Side-chain swaps in a minibinder against an HTH hxlR-type protein

The target was an HTH hxlR-type domain-containing protein from Pseudonocardiaceae.

Target sequence: MAEFDVSYQQRLNDAVAVIRGRWTIAVLATLALRETQYTDLLATINDNERRSTGDAGRRPLSDRVLTDTLRRAREHDLIERRAGSGNFSSVWYRLTPKGRALLRAVRPLLEWAHEYSEEGGDAAALRKLNIGTSQPG

Starting binder sequence: SMTVQQRFVQAWNKLFDLLAQAKAAKGVGSEEEQKEINRQIKEALKNTLSVYKELEKAAKAAQ

Predicted starting complex, target first:
Amino acid sequence: MAEFDVSYQQRLNDAVAVIRGRWTIAVLATLALRETQYTDLLATINDNERRSTGDAGRRPLSDRVLTDTLRRAREHDLIERRAGSGNFSSVWYRLTPKGRALLRAVRPLLEWAHEYSEEGGDAAALRKLNIGTSQPG
Amino acid sequence: SMTVQQRFVQAWNKLFDLLAQAKAAKGVGSEEEQKEINRQIKEALKNTLSVYKELEKAAKAAQ
């Protein structure tokens, strides 16, 4: 049974990072399905961007940005990194129990927003969370 | 076709892109423009929740 303690402020910052981070949510959602090598993670996310923008495809995820995103996620203990054997082995990533639990917390947040979304009031419902800033990415 | 993970990320990004558009239109856009953006946000939120439920199911099945 997880309880708030003196570090709960850090856990709230982790939650905000997931909600506000365009690339962070993509990483967590990809790893929710399976452990993934770095190169496959980069390729999967960029394939998704190409499919979803259809007409633009103007913002591929760079190695630098993905590496920074993974570093931050690791610092918050949301994912863990495993190096393969040998010089040219790929690096593997997977969700920690904390990361999986954080991703699962998205559902009740969305349900709350949907339930209290009156006709035309959806943005107001998200603002009530005092963490739902509308600045993606 | 797209995986459930890809569809969720797409829905999530669309929702937050619309929230950014709403912020940018505030105080500048016409009432009709702001109403249309809010309508799209409601639809995007509903879709994001629907796809998240599919992602959650797929993640549990991969267990």
């Amino acid at each position: 049974m997880a309880e708030f303690d003196v570090s709960y402020q850090q856990r709230l910052n982790d939650a905000v990072a997931v909600i506000r981070g365009r690339w962070t949510i993509a990483v967590l959602a990809t790893l929710a399905l399976r452990e993934t090598q770095y190169t496959d993670l980069l390729a999967t996310i960029n394939d998704n961007e190409r499919r979803s923008t259809g007409d633009a495809g103007r913002r591929p995820l760079s190695d630098r940005v993905l590496t920074d995103t993974l570093r931050r996620a690791r610092e918050h203990d949301l994912i863990e990194r495993r190096a393969g054997s040998g010089n040219f082995s790929s690096v593997w990533y997977r969700l920690t129990p904390k990361g999986r639990a954080l991703l699962r917390a998205v559902r009740p947040l969305l349900e709350w927003a949907h339930e209290y979304s009156e006709e035309g009031g959806d943005a107001a419902a998200l603002r009530k969370l005092n963490i739902g800033t509308s600045q993606p990415g | 076709s797209m995986t459930v993970q890809q569809r969720f990320v797409q829905a999530w990004n669309k929702l937050f892109d619309l929230l950014a558009q709403a912020k940018a239109a505030k105080g500048v856009g016409s009432e009709e423009e702001q109403k249309e953006i809010n309508r799209q946000i409601k639809e995007a939120l509903k879709n994001t929740l629907s796809v998240y439920k599919e992602l959650e199911k797929a993640a549990k099945a991969a267990q």

All structures and changes in binding described here were computed with a predictive model, and none was measured.

Round 1. Swapping Trp12Gln and Asn38Ser into the starting binder decreased predicted affinity. Trp12, on the binder's first helix, had rested against the target's Ile19, Ile25 and Val106, whereas Asn38, on the second, had no consistent partner. The variant could not be placed reliably on the target. Removing a large aromatic ring from a hydrophobic patch seemed the likelier cause, although the swaps were not tested separately.

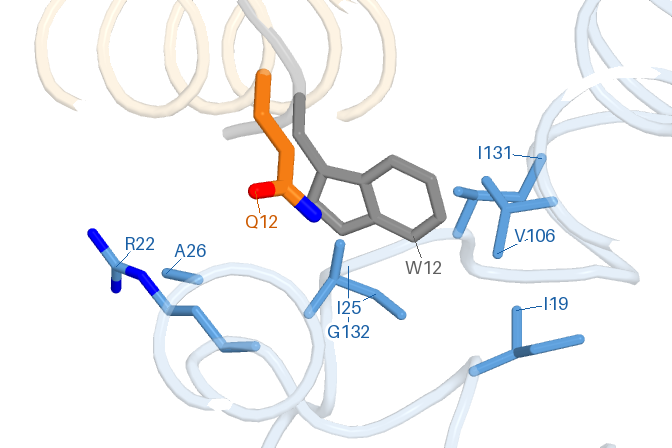
Trp12Gln near target Ile19, Ile25 and Val106, with the old side chain in gray, the new one in orange and target residues in blue. Only one of the repeated predictions is pictured each time, with dashes for its possible hydrogen bonds; the text counts only contacts that most of the models share.

Round 2. With Gln10Leu and Phe16Trp, both on the first helix, computed binding was essentially unchanged. Leu10 kept the contact with target Ser52 and added Arg51. Phe16 had only grazed target Ile19, while the larger tryptophan lay against Arg20 and Arg22. These added contacts brought no evident benefit, and the starting design remained the running best.

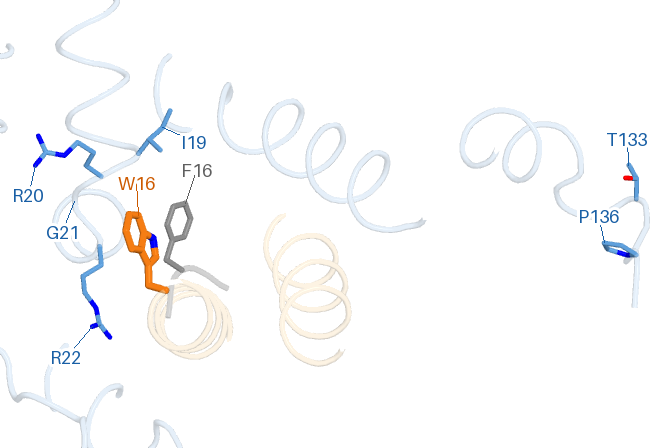
Phe16Trp with target Ile19, Arg20 and Arg22.

Round 3. Predicted affinity decreased sharply with Leu19Phe, Leu45Ile and Tyr52Arg. Binder Leu19 had touched target Leu126, and Leu45 had met Ala113 and His114. On the second helix, Tyr52 had sat among target Leu103, Val106 and Arg107, hydrogen bonding to the Leu103 backbone. An arginine there might be repelled by Arg107, but the model gave no dependable complex in which to check this.

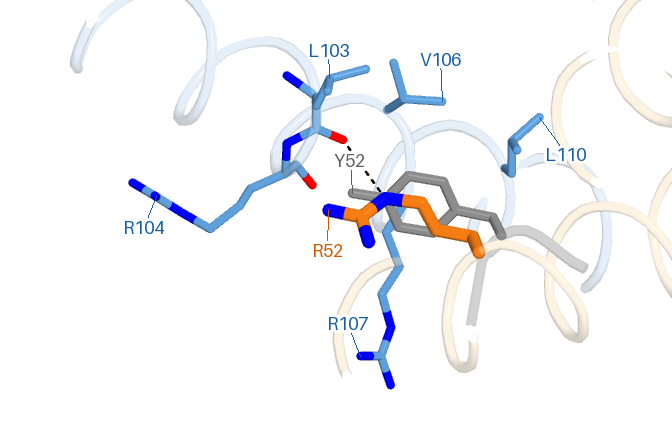
Tyr52Arg with target Leu103, Val106 and Arg107.

Round 4. Gln5Glu and Tyr52Leu together increased predicted affinity. Near the start of the first helix, Gln5 had contacted target Ala29, Thr30 and Leu33, with a hydrogen bond to Thr30. Glu5 still touched Thr30 and formed a salt bridge with target Arg34. Leu52 gave up the tyrosine's contacts with target Leu103 but stayed against Val106 and Arg107. Elsewhere, binder Trp12 gained a hydrogen bond to the target's Arg22 backbone, and binder Lys53 no longer lay close to the like-charged Arg107. Better charge pairing may have contributed, and both swaps were carried forward.

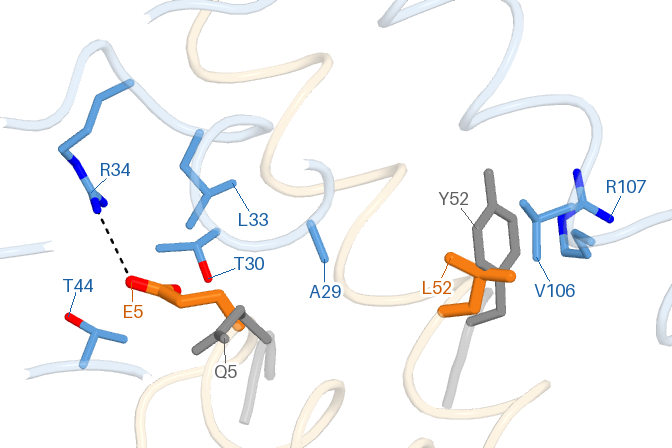
Gln5Glu and Tyr52Leu with target Thr30, Arg34, Val106 and Arg107.

Round 5. Computed binding went down when Gln10Tyr, Phe16Ile and Asp17Tyr were made in the first helix. Tyr10 leaned on target Asn48 and Ser52 in place of a hydrogen bond to Ser52, and Ile16 scarcely reached target Arg22, where Phe16 had rested. Asp17 had formed salt bridges with target Arg22 and Arg58, whereas Tyr17 merely brushed Gly57. The lost polar bonds and looser hold on Arg22 plausibly explained the decline.

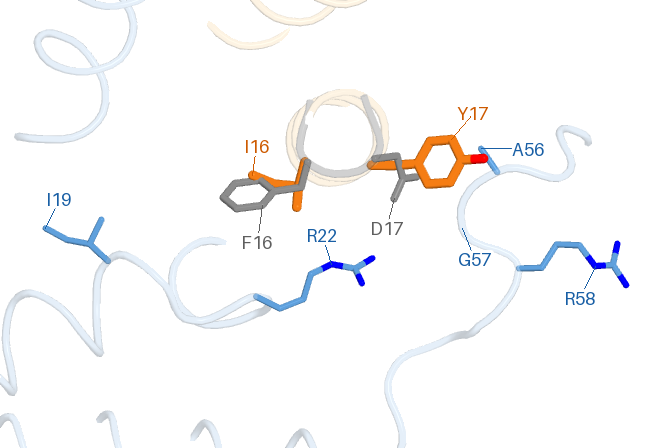
Phe16Ile and Asp17Tyr with target Arg22, Gly57 and Arg58.

Round 6. The pair Asn13Asp and Lys42Leu decreased predicted affinity. On the first helix, Asn13 had hydrogen bonded to both Arg22 and Glu49 of the target, as an amide that accepts and donates can. Asp13 instead put a negative charge beside Glu49, probably an unfavorable pairing. On the second helix, Leu42 still touched target Ser117 but lacked the lysine's hydrogen bond to its backbone. The binder also shifted on the target.

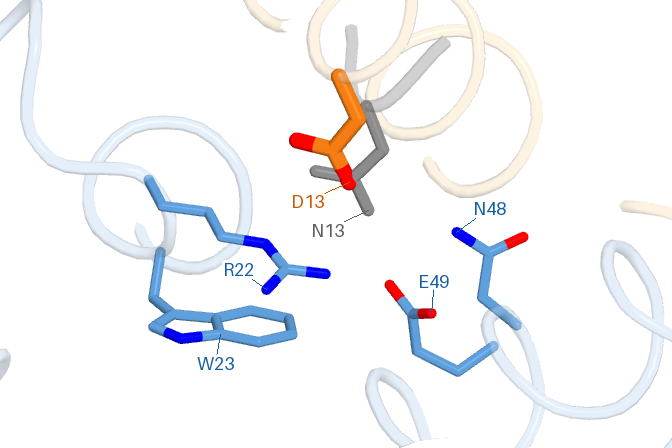
Asn13Asp with target Arg22 and Glu49.

Round 7. After Leu52Phe and Glu56Pro, computed binding went down steeply. Both original residues had lain against target Arg107, with Glu56 forming a salt bridge to it and Leu52 also touching Val106. The variant's placement was too uncertain to reveal new contacts. Proline removes the charge and tends to disrupt helices, making it a reasonable suspect, though the bulkier phenylalanine could also have contributed.

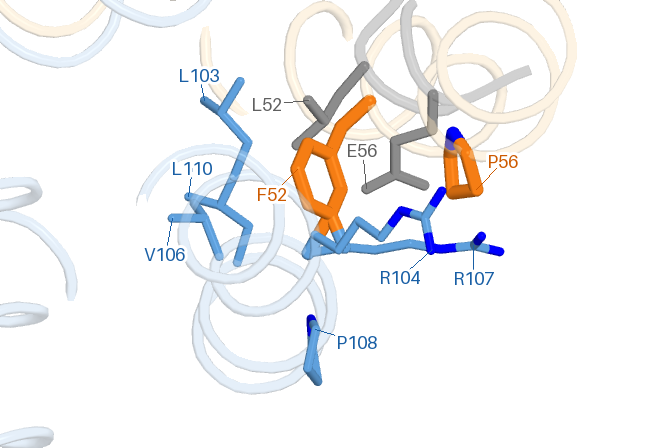
Leu52Phe and Glu56Pro with target Val106 and Arg107.

Round 8. Three second-helix swaps, Leu45Tyr, Lys46Ile and Leu55Ile, greatly decreased predicted affinity. Leu45 had fitted against target Leu110, Ala113 and His114, and Leu55 against Ala29, Ala32 and Leu33, while Lys46 only skimmed His114. No trustworthy arrangement emerged for the variant. Tyrosine may have been too large for its site, and the β-branched isoleucines may have suited the helix less well.

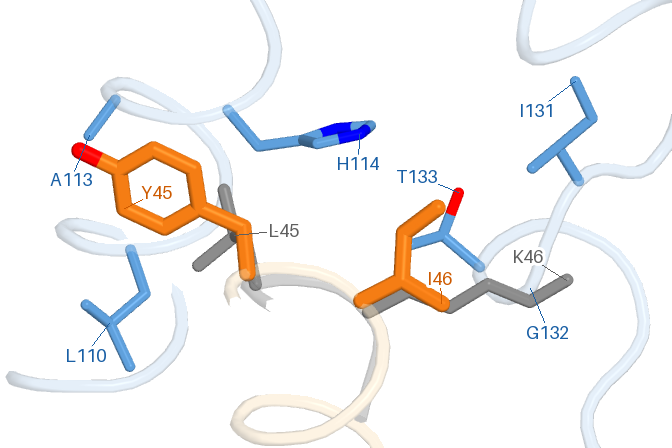
Leu45Tyr and Lys46Ile with target Leu110, Ala113 and His114.

Round 9. Combining Trp12Ile with Leu45Tyr sent computed binding far down. Trp12 had contacted target Arg22, Ile25 and Leu110, and binder Leu45 had met the same Leu110 from the other helix. Isoleucine can supply neither the broad ring nor its hydrogen bond to the Arg22 backbone. The swaps probably disturbed a shared hydrophobic core, although the model settled on no clear binding mode.

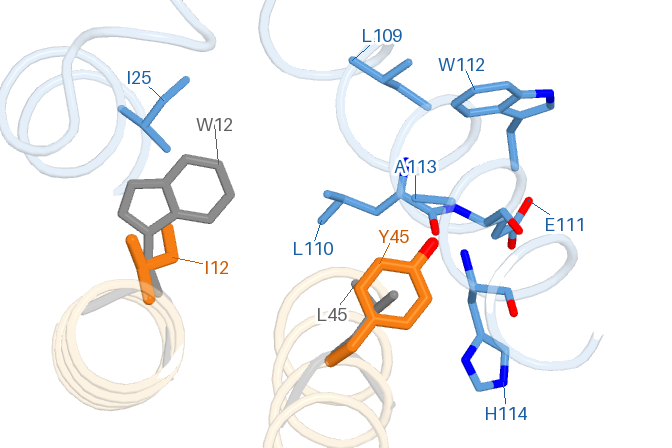
Trp12Ile and Leu45Tyr, laid onto the earlier design's pose, with target Ile25, Leu110, Ala113 and His114.

Round 10. Predicted affinity increased with Asn13Trp and Lys42Arg. In place of the asparagine's hydrogen bonds, Trp13 bonded to the target's Arg22 backbone and spread over Arg22, Trp23, Asn48, Glu49 and Ser52. Arg42 lost the lysine's hold on target Ser117 and only just reached Glu119, while binder Gln6 gained hydrogen bonds to target Asp47 and Asn48. The contacts suggested that the gain arose on the first helix, without proving it. Both swaps entered the running best.

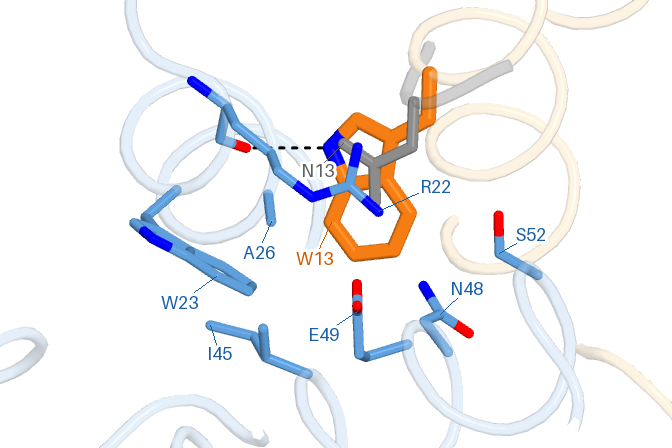
Asn13Trp with target Arg22, Trp23, Asn48, Glu49 and Ser52.

Round 11. Gln6Ser, Phe8Gln and Gln63Tyr produced a large decrease in predicted affinity. Gln6 had bonded to target Asp47 and Asn48, Phe8 had covered target Ile25 and Ala29, and the binder's terminal Gln63 had made only glancing contact with Arg100. The new contacts could not be determined. Serine may have been too short to reach the target loop, and glutamine too polar for the phenylalanine's site.

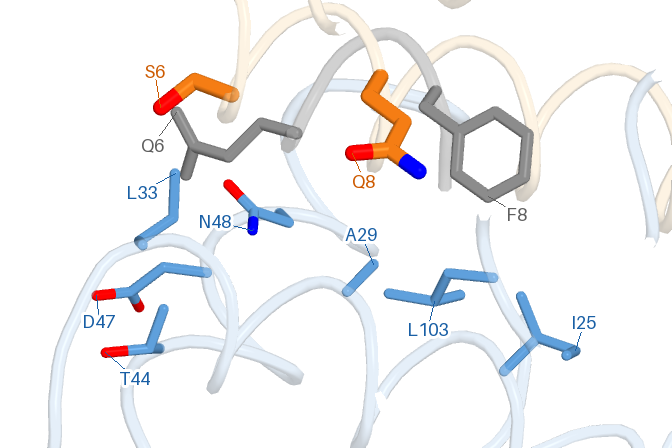
Gln6Ser and Phe8Gln with target Ile25, Ala29, Asp47 and Asn48.

Round 12. With Val9Asn, Trp13Asn and Thr48Val, computed binding went up. Val9 had touched target Ala26, whereas Asn9 hydrogen bonded to Thr30 and lay against Thr44 and Ile45. The restored Asn13 traded the tryptophan's broad coverage for hydrogen bonds to target Arg22 and the backbone of Ile45 and Asp47. On the second helix, Val48 grazed target Leu110 just as threonine had. The two small amides, a helical turn apart, may have suited this partly polar surface as a pair. All three swaps were kept.

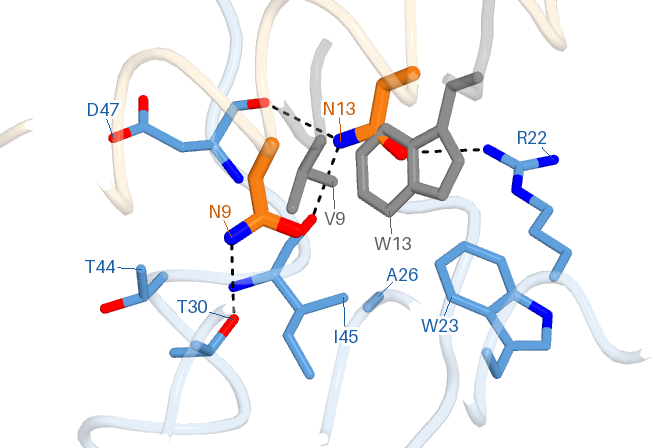
Trp13Asn and Val9Asn with target Arg22, Thr30, Thr44, Ile45 and Asp47.

Round 13. Computed binding went down markedly with Gln6His and Phe8Trp. His6 retained the glutamine's contact with target Asp47 and added Thr44, and Trp8 touched target Ile25 as well as the phenylalanine's partner, Ala29. Binder Asn9 and Gln10 lost their contacts with target Thr44 and Asn48, respectively. These modest changes did not explain so large a decline.

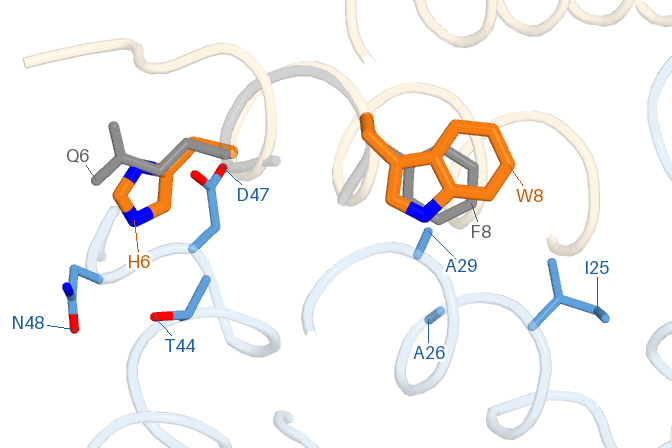
Phe8Trp and Gln6His with target Ile25, Ala29, Thr44 and Asp47.

Round 14. The swaps Trp12Phe and Leu52Val strongly decreased predicted affinity. Trp12 had contacted target Arg22, Ile25 and Leu110, and Leu52 had contacted Val106 and Arg107; the variant had no well-defined position on the target. Both replacements were hydrophobic but smaller, and phenylalanine cannot donate the hydrogen bond to the Arg22 backbone. Hydrophobic character alone was apparently insufficient at one or both sites.

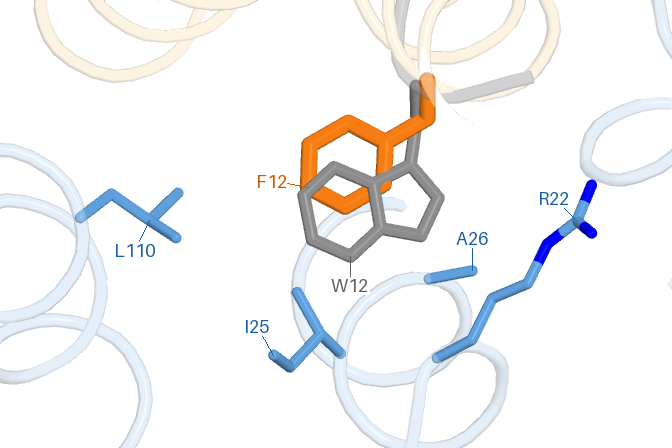
Trp12Phe, laid onto the earlier design's pose, with target Arg22, Ile25 and Leu110.

Round 15. When Phe8Trp, Asn9Ile and Gln63Leu were introduced, computed binding went down substantially. Phe8 had rested on target Ala29, Asn9 had bonded to target Thr30, and Gln63 had been marginal to the interface. The modelled complex was unreliable. Isoleucine could not have kept the side-chain hydrogen bond, and this second large decline involving Trp8 hinted that the larger ring fitted poorly.

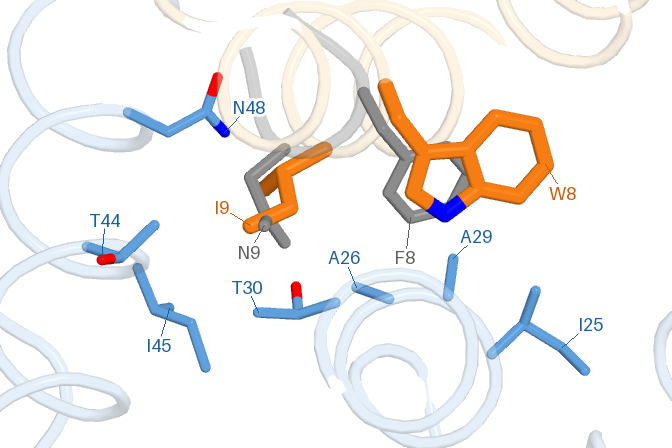
Asn9Ile and Phe8Trp with target Ala29, Thr30, Thr44 and Ile45.

Round 16. Gln6Glu with Asn9Gln decreased predicted affinity. Glu6 left target Asp47 for Asn48 and a salt bridge with Arg51. The longer Gln9 exchanged the bond to target Thr30 for bonds to Asn48, Glu49 and the Ile45 backbone. The binder shifted, and its Trp12 no longer lay against target Arg22 or Leu110. The new polar bonds seemed to come at the expense of more valuable packing.

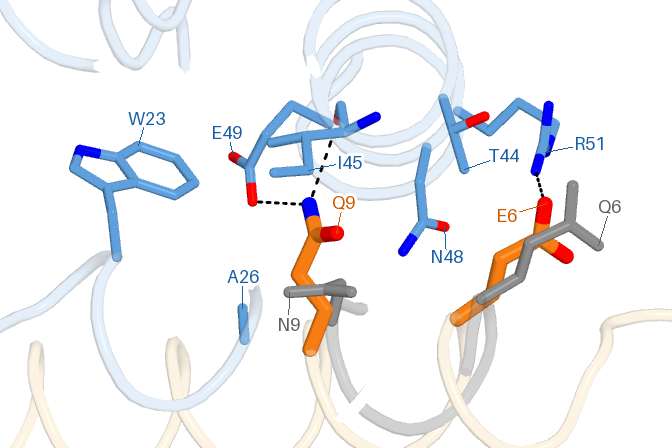
Asn9Gln and Gln6Glu with target Ile45, Asn48, Glu49 and Arg51.

Round 17. Following Gln6Asn, Leu55Met and Ala59Asp, computed binding went down sharply. Asn6 bonded to target Asn48 instead of touching Asp47. Met55 kept target Ala29 but lost Ala32 and Leu33, and Asp59 exchanged the alanine's contact with Ala32 for salt bridges to target Arg100 and Arg104. Binder Glu5 also lost its bridge to Arg34, and Trp12 its contact with Leu110. The new charge pairs apparently could not offset these losses.

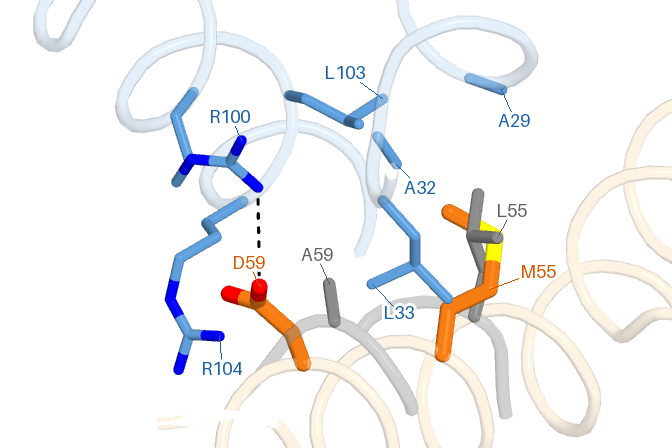
Leu55Met and Ala59Asp with target Ala29, Ala32, Leu33, Arg100 and Arg104.

The best design overall came from round 12, and its predicted affinity was far higher than that of the starting binder. It carried Gln5Glu, Val9Asn, Lys42Arg, Thr48Val and Tyr52Leu, with position 13 returned to asparagine, and its interface was modelled with confidence.

Final binder sequence: SMTVEQRFNQAWNKLFDLLAQAKAAKGVGSEEEQKEINRQIREALKNVLSVLKELEKAAKAAQ

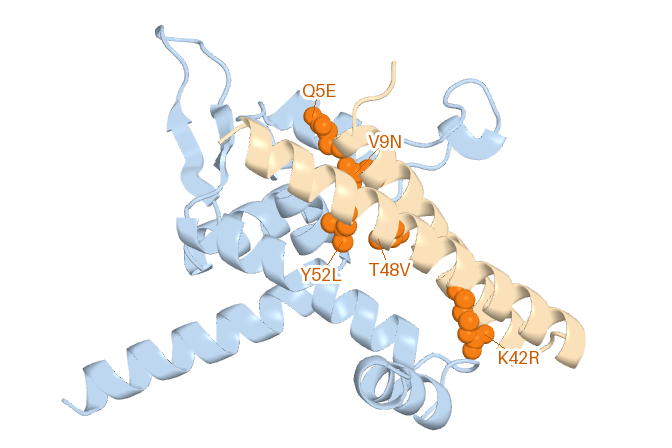
The whole final complex, with the target in pale blue, the binder in pale orange and side chains that differ from the start as orange spheres.

The predictions favored a closely fitted hydrophobic core bordered by polar contacts, although every round combined swaps and single-position preferences therefore remained inferences. The core comprised binder Trp12 against target Arg22, Ile25 and Leu110, Phe8 against Ala29, and a stripe of leucines on the second helix. Within that stripe, Leu45 and Leu49 covered target Leu110 and His114, Leu52 covered Val106 and Arg107, and Leu55 covered Ala29, Ala32 and Leu33, with the small Ala59 alongside.

Around the core, the predictions favored neutral amides at binder positions 6, 9, 10 and 13, facing target Arg22, Thr30 and the stretch from Thr44 to Asn48, though tryptophan was also accommodated at 13. Complementary charges completed the final interface: binder Glu5 paired with target Arg34, Glu56 with Arg107, and Arg42 with Glu118 and Glu119.

The predictions disfavored variants that shrank binder Trp12, replaced Phe8, Leu45 or Leu55, put proline in the second helix, or set like charges beside target Glu49 or Arg107. Added salt bridges and hydrogen bonds did not raise computed binding in the variants where Trp12 lost its contact with target Leu110.